# Nanobody replacements on the helical face of an HTH cro/C1-type protein

Target, an HTH cro/C1-type domain-containing protein (possibly one domain of it): MTGKRTLPTMTHDEMAAKWMEDPAFKAEYDAIADEFALLDEMLAARKEAGLTQAEVAERMGTKATAITRMESNLASGISGPSFATLKKFARATGKKLQIRFV

Starting nanobody (VHH), numbered sequentially along the chain: QVQLQESGGGLVQAGGSLRLSCAASGRTDGILAYAWFRQTPGKEREFVAAITANGRATLYADSVKGRLTISRGNAKNTVSLQMNVLKPDDTAVYYCAAERYEGGRAKEYWGQGTQVTVSS

Here is the predicted structure of the unmutated complex.
Amino acid sequence: MTGKRTLPTMTHDEMAAKWMEDPAFKAEYDAIADEFALLDEMLAARKEAGLTQAEVAERMGTKATAITRMESNLASGISGPSFATLKKFARATGKKLQIRFV
Amino acid sequence: QVQLQESGGGLVQAGGSLRLSCAASGRTDGILAYAWFRQTPGKEREFVAAITANGRATLYADSVKGRLTISRGNAKNTVSLQMNVLKPDDTAVYYCAAERYEGGRAKEYWGQGTQVTVSS
């Protein structure tokens, strides 16, 4: 058999429908997606402020390695920072923290 | 971009076992989940199993529960599908898939597929 078909056209919506079939899977999938979404917002805020990780850390009164670790944990879907840390990060980057439950 | 490469396919007798592997490369940070799908000629692609990127949750099609096991591989950015008690009906091209978080949306990536043939 030549074995290989062209790649399917299954979209994100079609894959998301599969996740909806199991609430436990969906919950874990969404938790990981939340971590990545938070990382995107934090990276954007730091970029818009024109700051390095070290400069943000200085403004927050912490070490650059703490910022690097925080971003790494979010990128791996492991855990996010505390709310207190988020408030400090927002202040350091000149942003207001806005949170909605949807 | 994420590239996915499947391996471990082949010919096996009914009742036998195979272990498929999928290695992800490229932009592998931000992967949300891995999945296996399978397809026979003339049919739509069928969901087999999925695992979240952190390995904490799995999901299986009813037709494979108890026989196939998805797991995160020992090597970084790998996923495996252990296939036991194989039946001729399991004959198909098996595709690895991944979803990666990209700018507020998830995007799907697919491997080229590996053939599994189960003879009676």
């Amino acid at each position: 058999m030549t074995g290989k078909r062209t790649l399917p056209t299954m979209t994100h919506d079609e894959m998301a429908a599969k996740w909806m079939e199991d609430p436990a899977f969906k919950a874990e999938y969404d938790a990981i997606a939340d971590e990545f979404a938070l990382l995107d917002e934090m990276l954007a805020a730091r970029k818009e402020a024109g700051l390095t990780q070290a400069e943000v850390a200085e403004r927050m009164g912490t070490k650059a390695t703490a910022i690097t670790r925080m971003e790494s944990n979010l990128a791996s879907g492991i855990s996010g920072p505390s709310f207190a840390t988020l408030k400090k990060f927002a202040r350091a980057t000149g942003k207001k923290l806005q949170i909605r439950f949807v | 971009q994420v590239q996915l490469q499947e391996s471990g396919g082949g010919l096996v007798q009914a009742g036998g076992s195979l272990r498929l592997s999928c290695a992800a490369s490229g932009r592998t940070d931000g992967i949300l989940a891995y999945a296996w799908f399978r397809q026979t000629p003339g049919k739509e692609r069928e969901f087999v199993a999925a695992i979240t990127a952190n390995g904490r949750a799995t999901l299986y099609a009813d037709s494979v529960k108890g026989r196939l096991t998805i797991s995160r591989g020992n090597a970084k950015n790998t996923v495996s599908l252990q296939m036991n008690v194989l039946k001729p009906d399991d004959t198909a091209v098996y595709y690895c898939a991944a979803e990666r978080y990209e700018g507020g949306r998830a995007k799907e990536y697919w491997g080229q597929g590996t053939q599994v043939t189960v003879s009676s």

The site on the target was mostly helical, running from M10, H12 and M15 past the aromatic W19, F25 and Y29 to F36, D40 and A75. The acidic D22 and E28 lay along it. All structures and outcomes here came from computation, and none was measured. Each step was compared with the working design, the best one so far, and every replacement was made in the binder.

## CDR2 and CDR3 around target W19 and H12

Step 1, A50L/A106D, was predicted to be very harmful to binding and was dropped. In CDR2, L50 touched target W19 and F25 just as alanine had. In CDR3, D106 stayed against target H12 and added a hydrogen bond to target Y29, but binder E99 lost its bond to target W19, and binder E108 and W110 lost some packing. A larger side chain may have crowded either position.

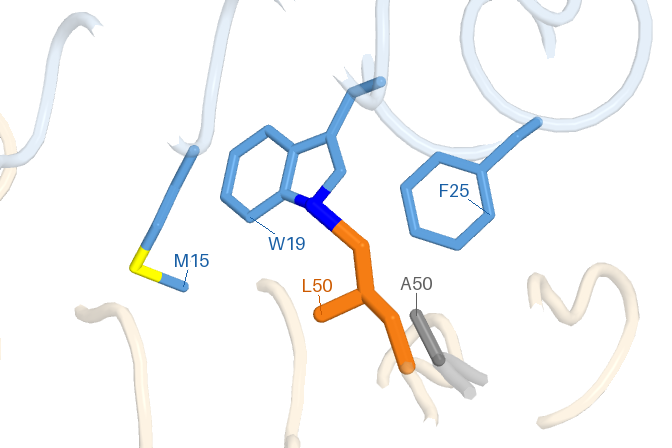
A50L beside target M15, W19 and F25, with the old side chain gray, the new one orange and target residues blue. Here and below, any dashes link polar atoms that lie close in one sampled model; only those that persist from model to model count as bonds in the text.

In the computational screen, step 2, I51L/L59Q, was predicted to leave binding about unchanged and was not kept. Both CDR2 residues stayed near target F25, position 51 only grazing it. Q59 exchanged contact with target D22 for W19, so a polar side chain seemed acceptable there.

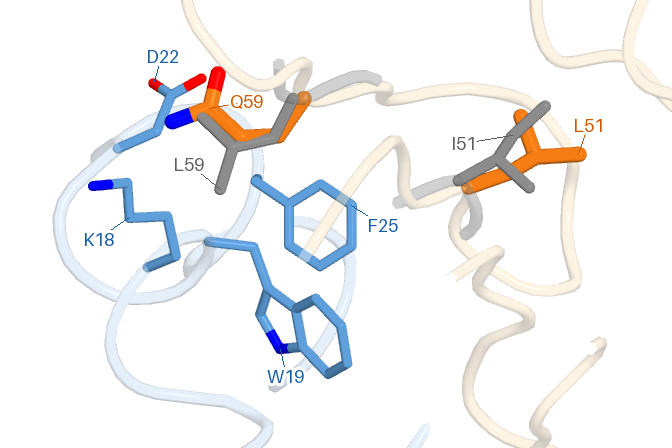
L59Q and I51L with target K18, W19, D22 and F25.

Step 3, L59N/E108V, left an about equally good binder in the model and was set aside. N59 added hydrogen bonds to the backbone of target K18 and W19. In CDR3, V108 lay against target H12 and M15 but lacked the glutamate's bond to the H12 backbone. Gain and loss may have cancelled.

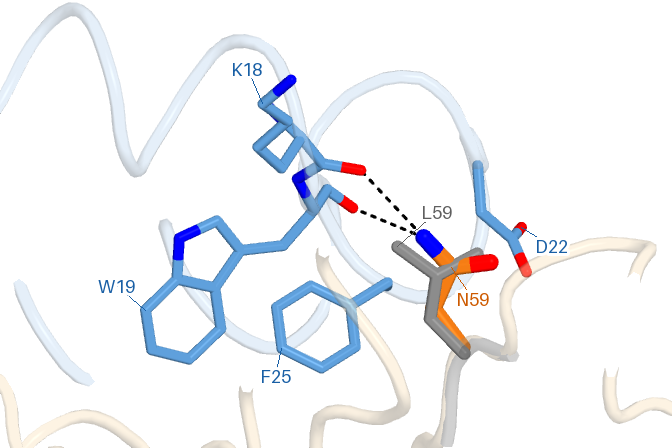
L59N with target K18, W19, D22 and F25.

For predicted binding, step 4, I51Q/G104A, was inconsequential, and the starting design stayed. Q51 only brushed target F25, as isoleucine had, and CDR3 position 104 gave up a faint contact with target D40. Neither had much interface to lose.

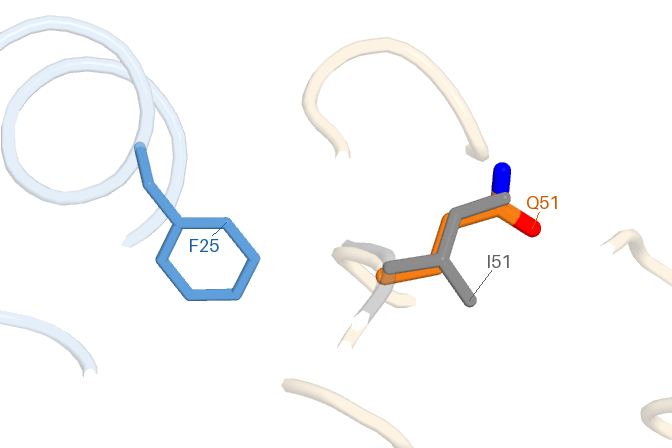
I51Q near target F25.

Step 5, E99Q/E108G, was predicted to make little difference to binding and was not adopted. Q99 in CDR3 kept a hydrogen bond to target Y29, bonded to the backbone of target H12, and rested against W19 without bonding to it. G108 gave up most of the glutamate's contacts. Together, these two negative charges appeared dispensable.

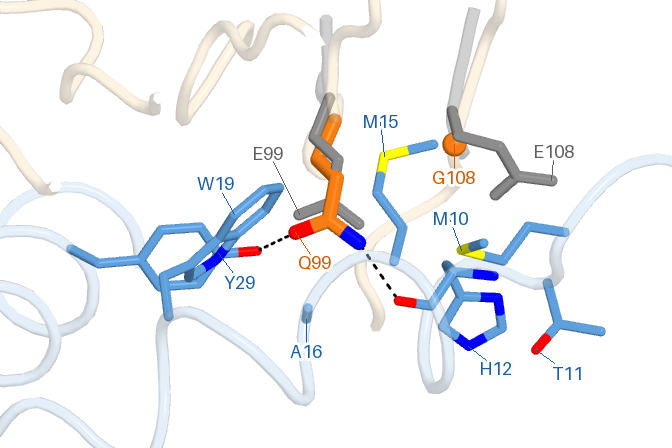
E99Q and E108G with target M10, T11, H12, M15, A16, W19 and Y29.

Step 6, A53W/E99S, gave a stronger predicted binder and became the working design. W53 in CDR2 only skimmed target I32, A75 and S76. S99 kept hydrogen bonds to target H12 and Y29 and sat against both, while losing the bond to W19. A small hydroxyl may satisfy these partners without the cost of burying a carboxylate, though the tryptophan could have shared the credit.

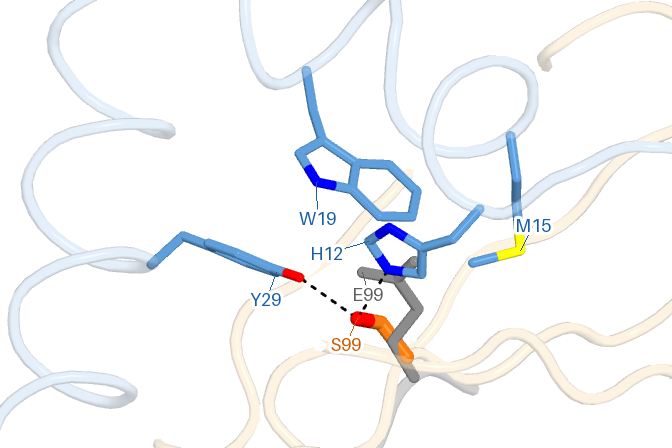
E99S among target H12, M15, W19 and Y29.

In step 7, S99E/E108G was harmful to modelled binding and was rejected. E99 regained its hydrogen bond to target W19, while G108 kept only a main-chain bond to target H12 and lost the packing on T11, H12 and M15. The extra bond at 99 was not enough, and either replacement could have caused the decline.

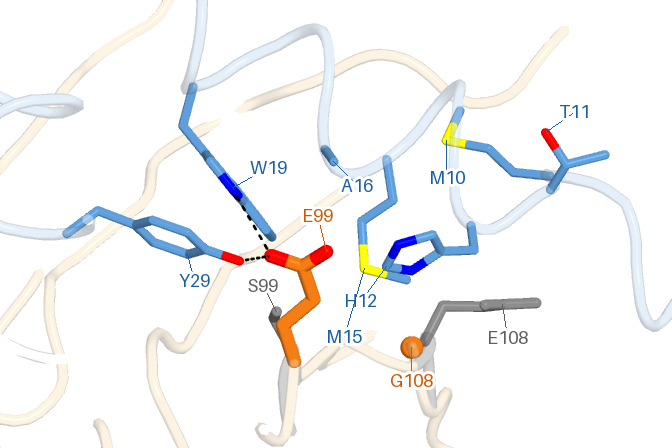
S99E and E108G with target M10, T11, H12, M15, A16, W19 and Y29.

Step 8, A106T/E108V, was predicted to weaken binding and was discarded. T106 touched target H12 as alanine had. V108 lost target T11 and the bond to the H12 backbone, and binder S99 also let go of H12. Two branched side chains may have disturbed the fit around this histidine.

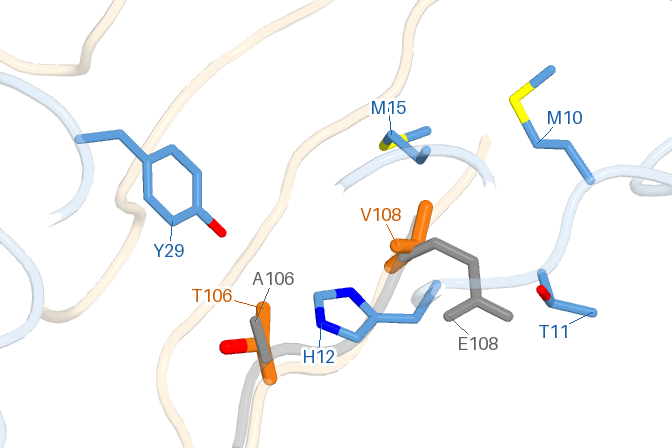
E108V and A106T with target M10, T11, H12, M15 and Y29.

## CDR1 and CDR2 along target F25 to D40

Step 9, I31Y/A57M, left the binder about as good in the prediction and was not carried forward. Y31 in CDR1 made only glancing contact with target I32 and F36. M57 in CDR2 added target A24 to its contacts with F25 and E28, so there seemed to be room for a longer side chain, without evident reward.

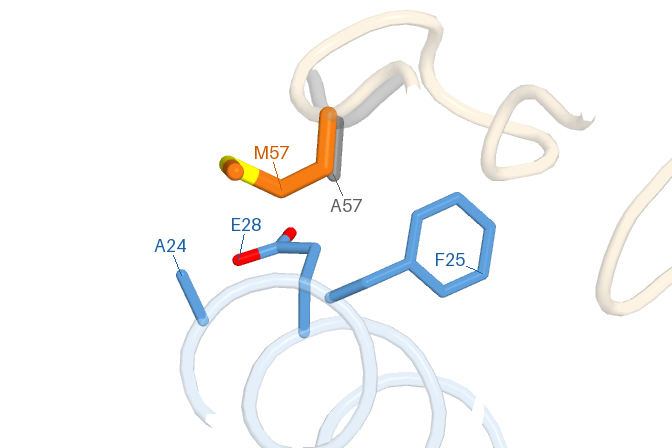
A57M beside target A24, F25 and E28.

For computed binding, step 10, T52I/L59A, was detrimental and was dropped. I52 in CDR2 kept target F25 and E28 and traded I32 for Y29, while the shorter A59 no longer reached target W19. Nearby, binder N54 lost its hydrogen bond to target E28 and its contact with I32. Removing the threonine hydroxyl may have unsettled this loop, although the truncation at 59 could also have mattered.

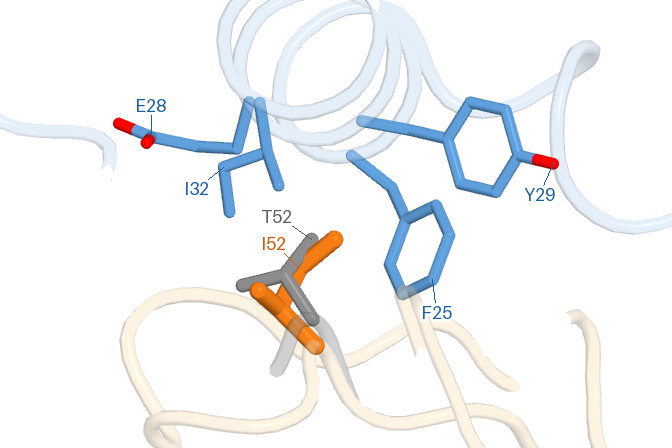
T52I among target F25, E28, Y29 and I32.

Step 11, G30Y/Y34M, was predicted to strengthen binding, and both replacements joined the working design. In CDR1, G30 had hardly met target F36. Y30 lay against target F36, L39 and D40, hydrogen-bonded to D40, and formed a main-chain bond with target A75, which binder D29 now touched too. Tyrosine suited this patch, offering a ring for the hydrophobic residues and a hydroxyl for the acid. Position 34 had no lasting target contact before or after, though an indirect effect remained possible.

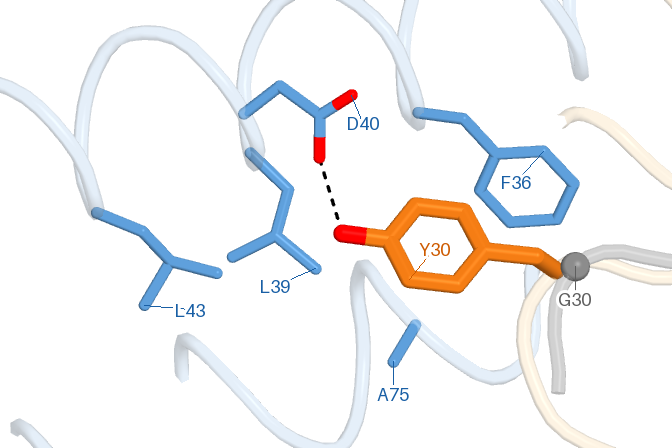
G30Y with target F36, L39, D40, L43 and A75.

## The CDR3 rim

Step 12, G103E/K107R, produced an about equally good predicted binder and was not retained. Position 103 stayed at the fringe of target D40, and position 107 at the fringe of target H12. Even an acid near D40 brought no evident penalty, probably because the contact was so slight.

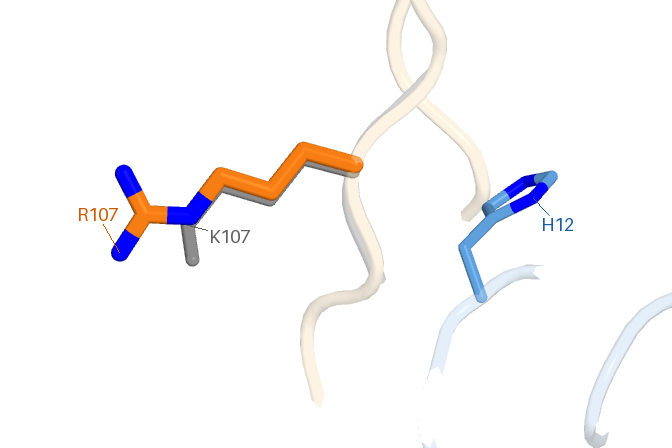
K107R near target H12.

## The F36 patch and the aromatic center of the target

In the model, step 13, D29E/Y30G, was severely harmful to binding and was rejected. G30 lost the tyrosine's packing and its bonds to target D40 and A75. E29 left target A75, and binder L32 slipped off target F36. M34 was still present, which pointed to the tyrosine as the main source of the earlier gain, though D29E confounded the comparison.

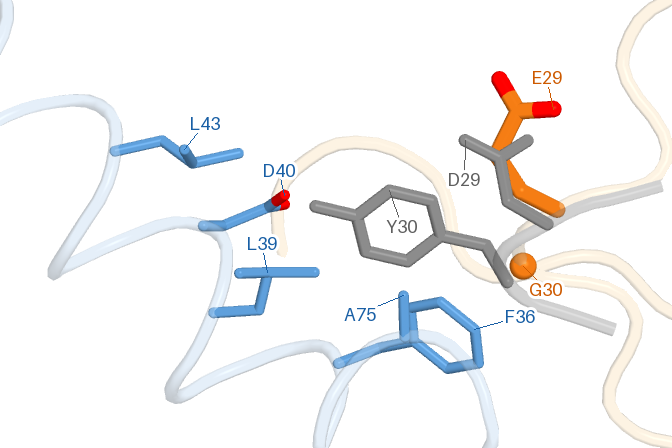
Y30G and D29E with target F36, L39, D40, L43 and A75.

Step 14, Y30L/T52V, was predicted to weaken binding and was not kept. L30 retained target F36 and the main-chain bond to A75, but lost L39 and D40. V52 preserved the threonine's packing and added target I32, yet binder N54 lost its bond to target E28, as it had with I52. Each replacement removed a hydroxyl, and either loss may have counted.

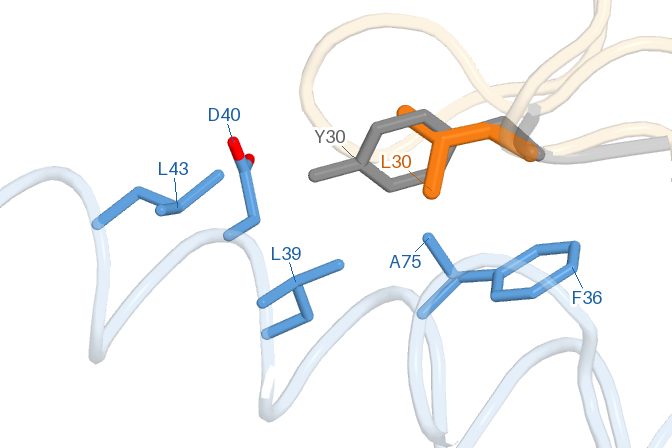
Y30L with target F36, L39, D40, L43 and A75.

Step 15, A57G/A98S, left predicted binding much as it was, and the working design stood. G57 largely withdrew from target F25 and E28, and CDR3 position 98 remained only marginally in touch with target M15. Binder N54 lost its bond to target E28 here too, so that loss alone seemed insufficient to explain steps 10 and 14.

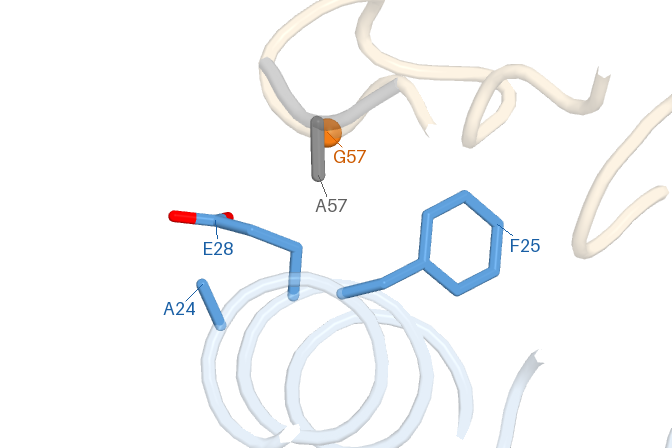
A57G beside target A24, F25 and E28.

For predicted binding, step 16, A57Y/S99I, was unfavorable and was discarded. Y57 added contacts with target D22 and A24, including a hydrogen bond to D22. I99 lay against target W19 and Y29 but could not make the serine's bonds to H12 and Y29. Leaving those polar groups without their partner was a plausible cost, though the bulk of Y57 may have contributed.

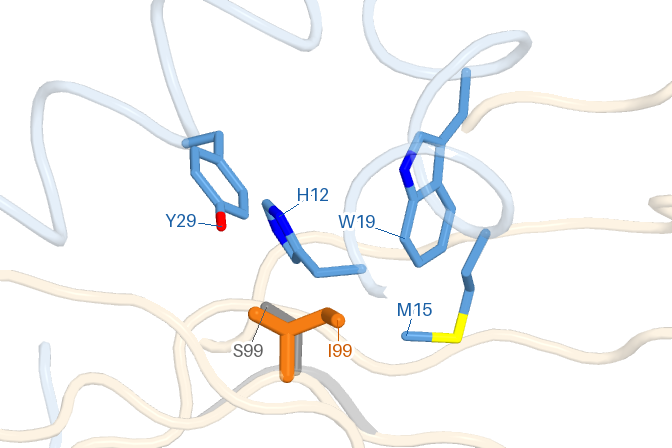
S99I among target H12, M15, W19 and Y29.

Step 17, Y30S/E108G, was computed to weaken binding and was dropped. S30 kept target F36 and the main-chain bond to A75 but did not reach L39 or D40, suggesting that a hydroxyl needed the ring's length to be useful. G108 again shed most of its contact around target H12, so the decline could not be assigned to one position.

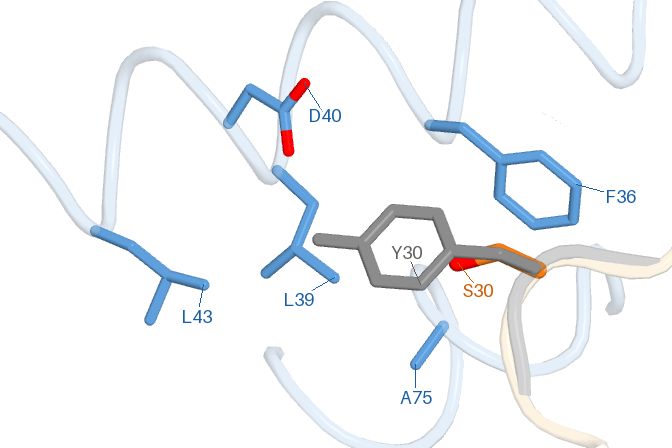
Y30S with target F36, L39, D40, L43 and A75.

Step 18, A35Y/A57T, left a much weaker predicted binder and was rejected. Y35, at the end of CDR1, touched target M15 as well as W19, while binder A33 lost W19. T57 traded target E28 for A24. Since position 57 had accepted methionine and glycine, crowding by the tyrosine seemed the likelier cause, though it was never tried alone.

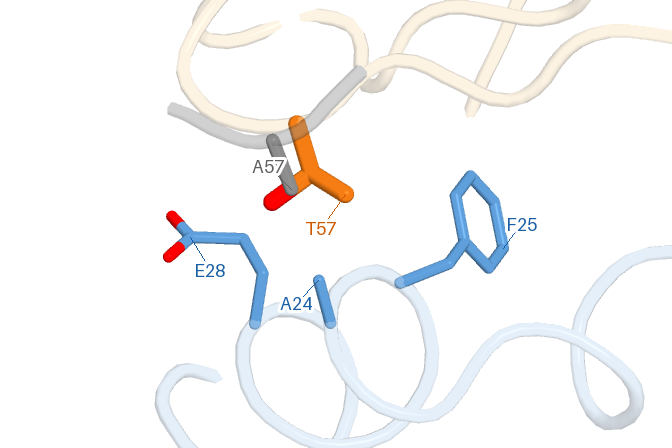
A57T beside target A24, F25 and E28.

Step 19, Y30G/S99Q, was very damaging to modelled binding and was set aside. G30 again gave up the packing and bonds around target F36, D40 and A75. Q99 bonded to target Y29 and the H12 backbone and lay against M15 and W19. The drop resembled that of step 13, so losing the tyrosine might have accounted for much of it.

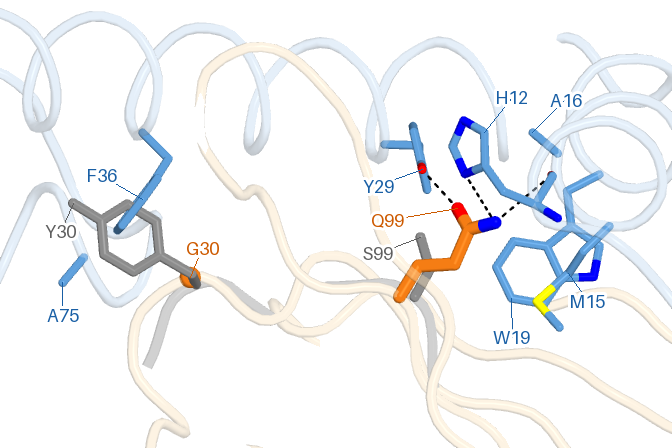
S99Q and Y30G with target H12, M15, A16, W19, Y29, F36 and A75.

## The complete interface

The best design carried G30Y/Y34M/A53W/E99S, from steps 6 and 11. It was predicted to bind far better than the starting nanobody, and its interface was modelled with confidence.

Final sequence: QVQLQESGGGLVQAGGSLRLSCAASGRTDYILAMAWFRQTPGKEREFVAAITWNGRATLYADSVKGRLTISRGNAKNTVSLQMNVLKPDDTAVYYCAASRYEGGRAKEYWGQGTQVTVSS

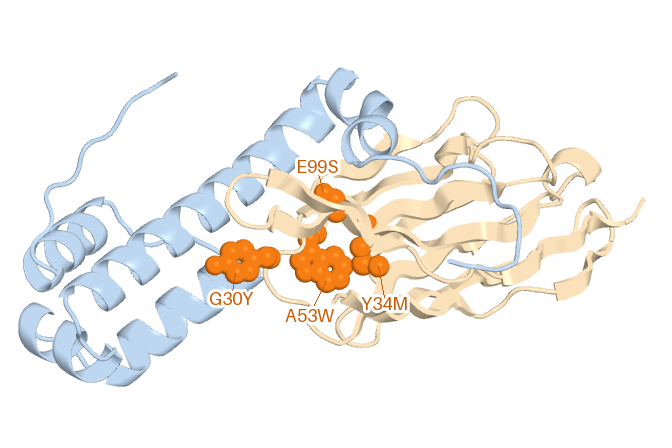
The whole final complex, with the target pale blue, the binder pale orange and side chains that differ from the start as orange spheres.

The predictions favored tyrosine at binder position 30, long enough to cover target F36 and L39 and hydrogen-bond to D40. Designs with leucine or serine there fared worse, and those with glycine far worse. At binder position 99 they favored serine, a small polar partner for target H12 and Y29. Both preferences were inferred from paired replacements, and the roles of binder M34 and W53 remained unresolved.

Between these anchors, the favored design kept alanine at binder positions 35 and 50 against target W19, and at 106 against target H12. It also kept binder T52 on target F25, E28 and Y29, and binder E108 along target T11, H12 and M15, although E108 was replaceable in the starting background. Binder L32 and Y101 covered target F36, binder R56 formed a salt bridge with target E28, and framework F37, F47 and W110 met the stretch from target M10 to W19. These last positions were never varied.

Binder positions 31, 51, 57, 59, 98, 103, 104 and 107 each accepted some change with little predicted effect. The predictions argued against enlarging the alanines at 35, 50 and 106, placing purely hydrophobic side chains at 52 or 99, and shortening Y30. They also gave no reason to pursue extra hydrogen bonds for their own sake, since those from binder D106, N59 and Y57 all appeared in designs that were no better or were worse.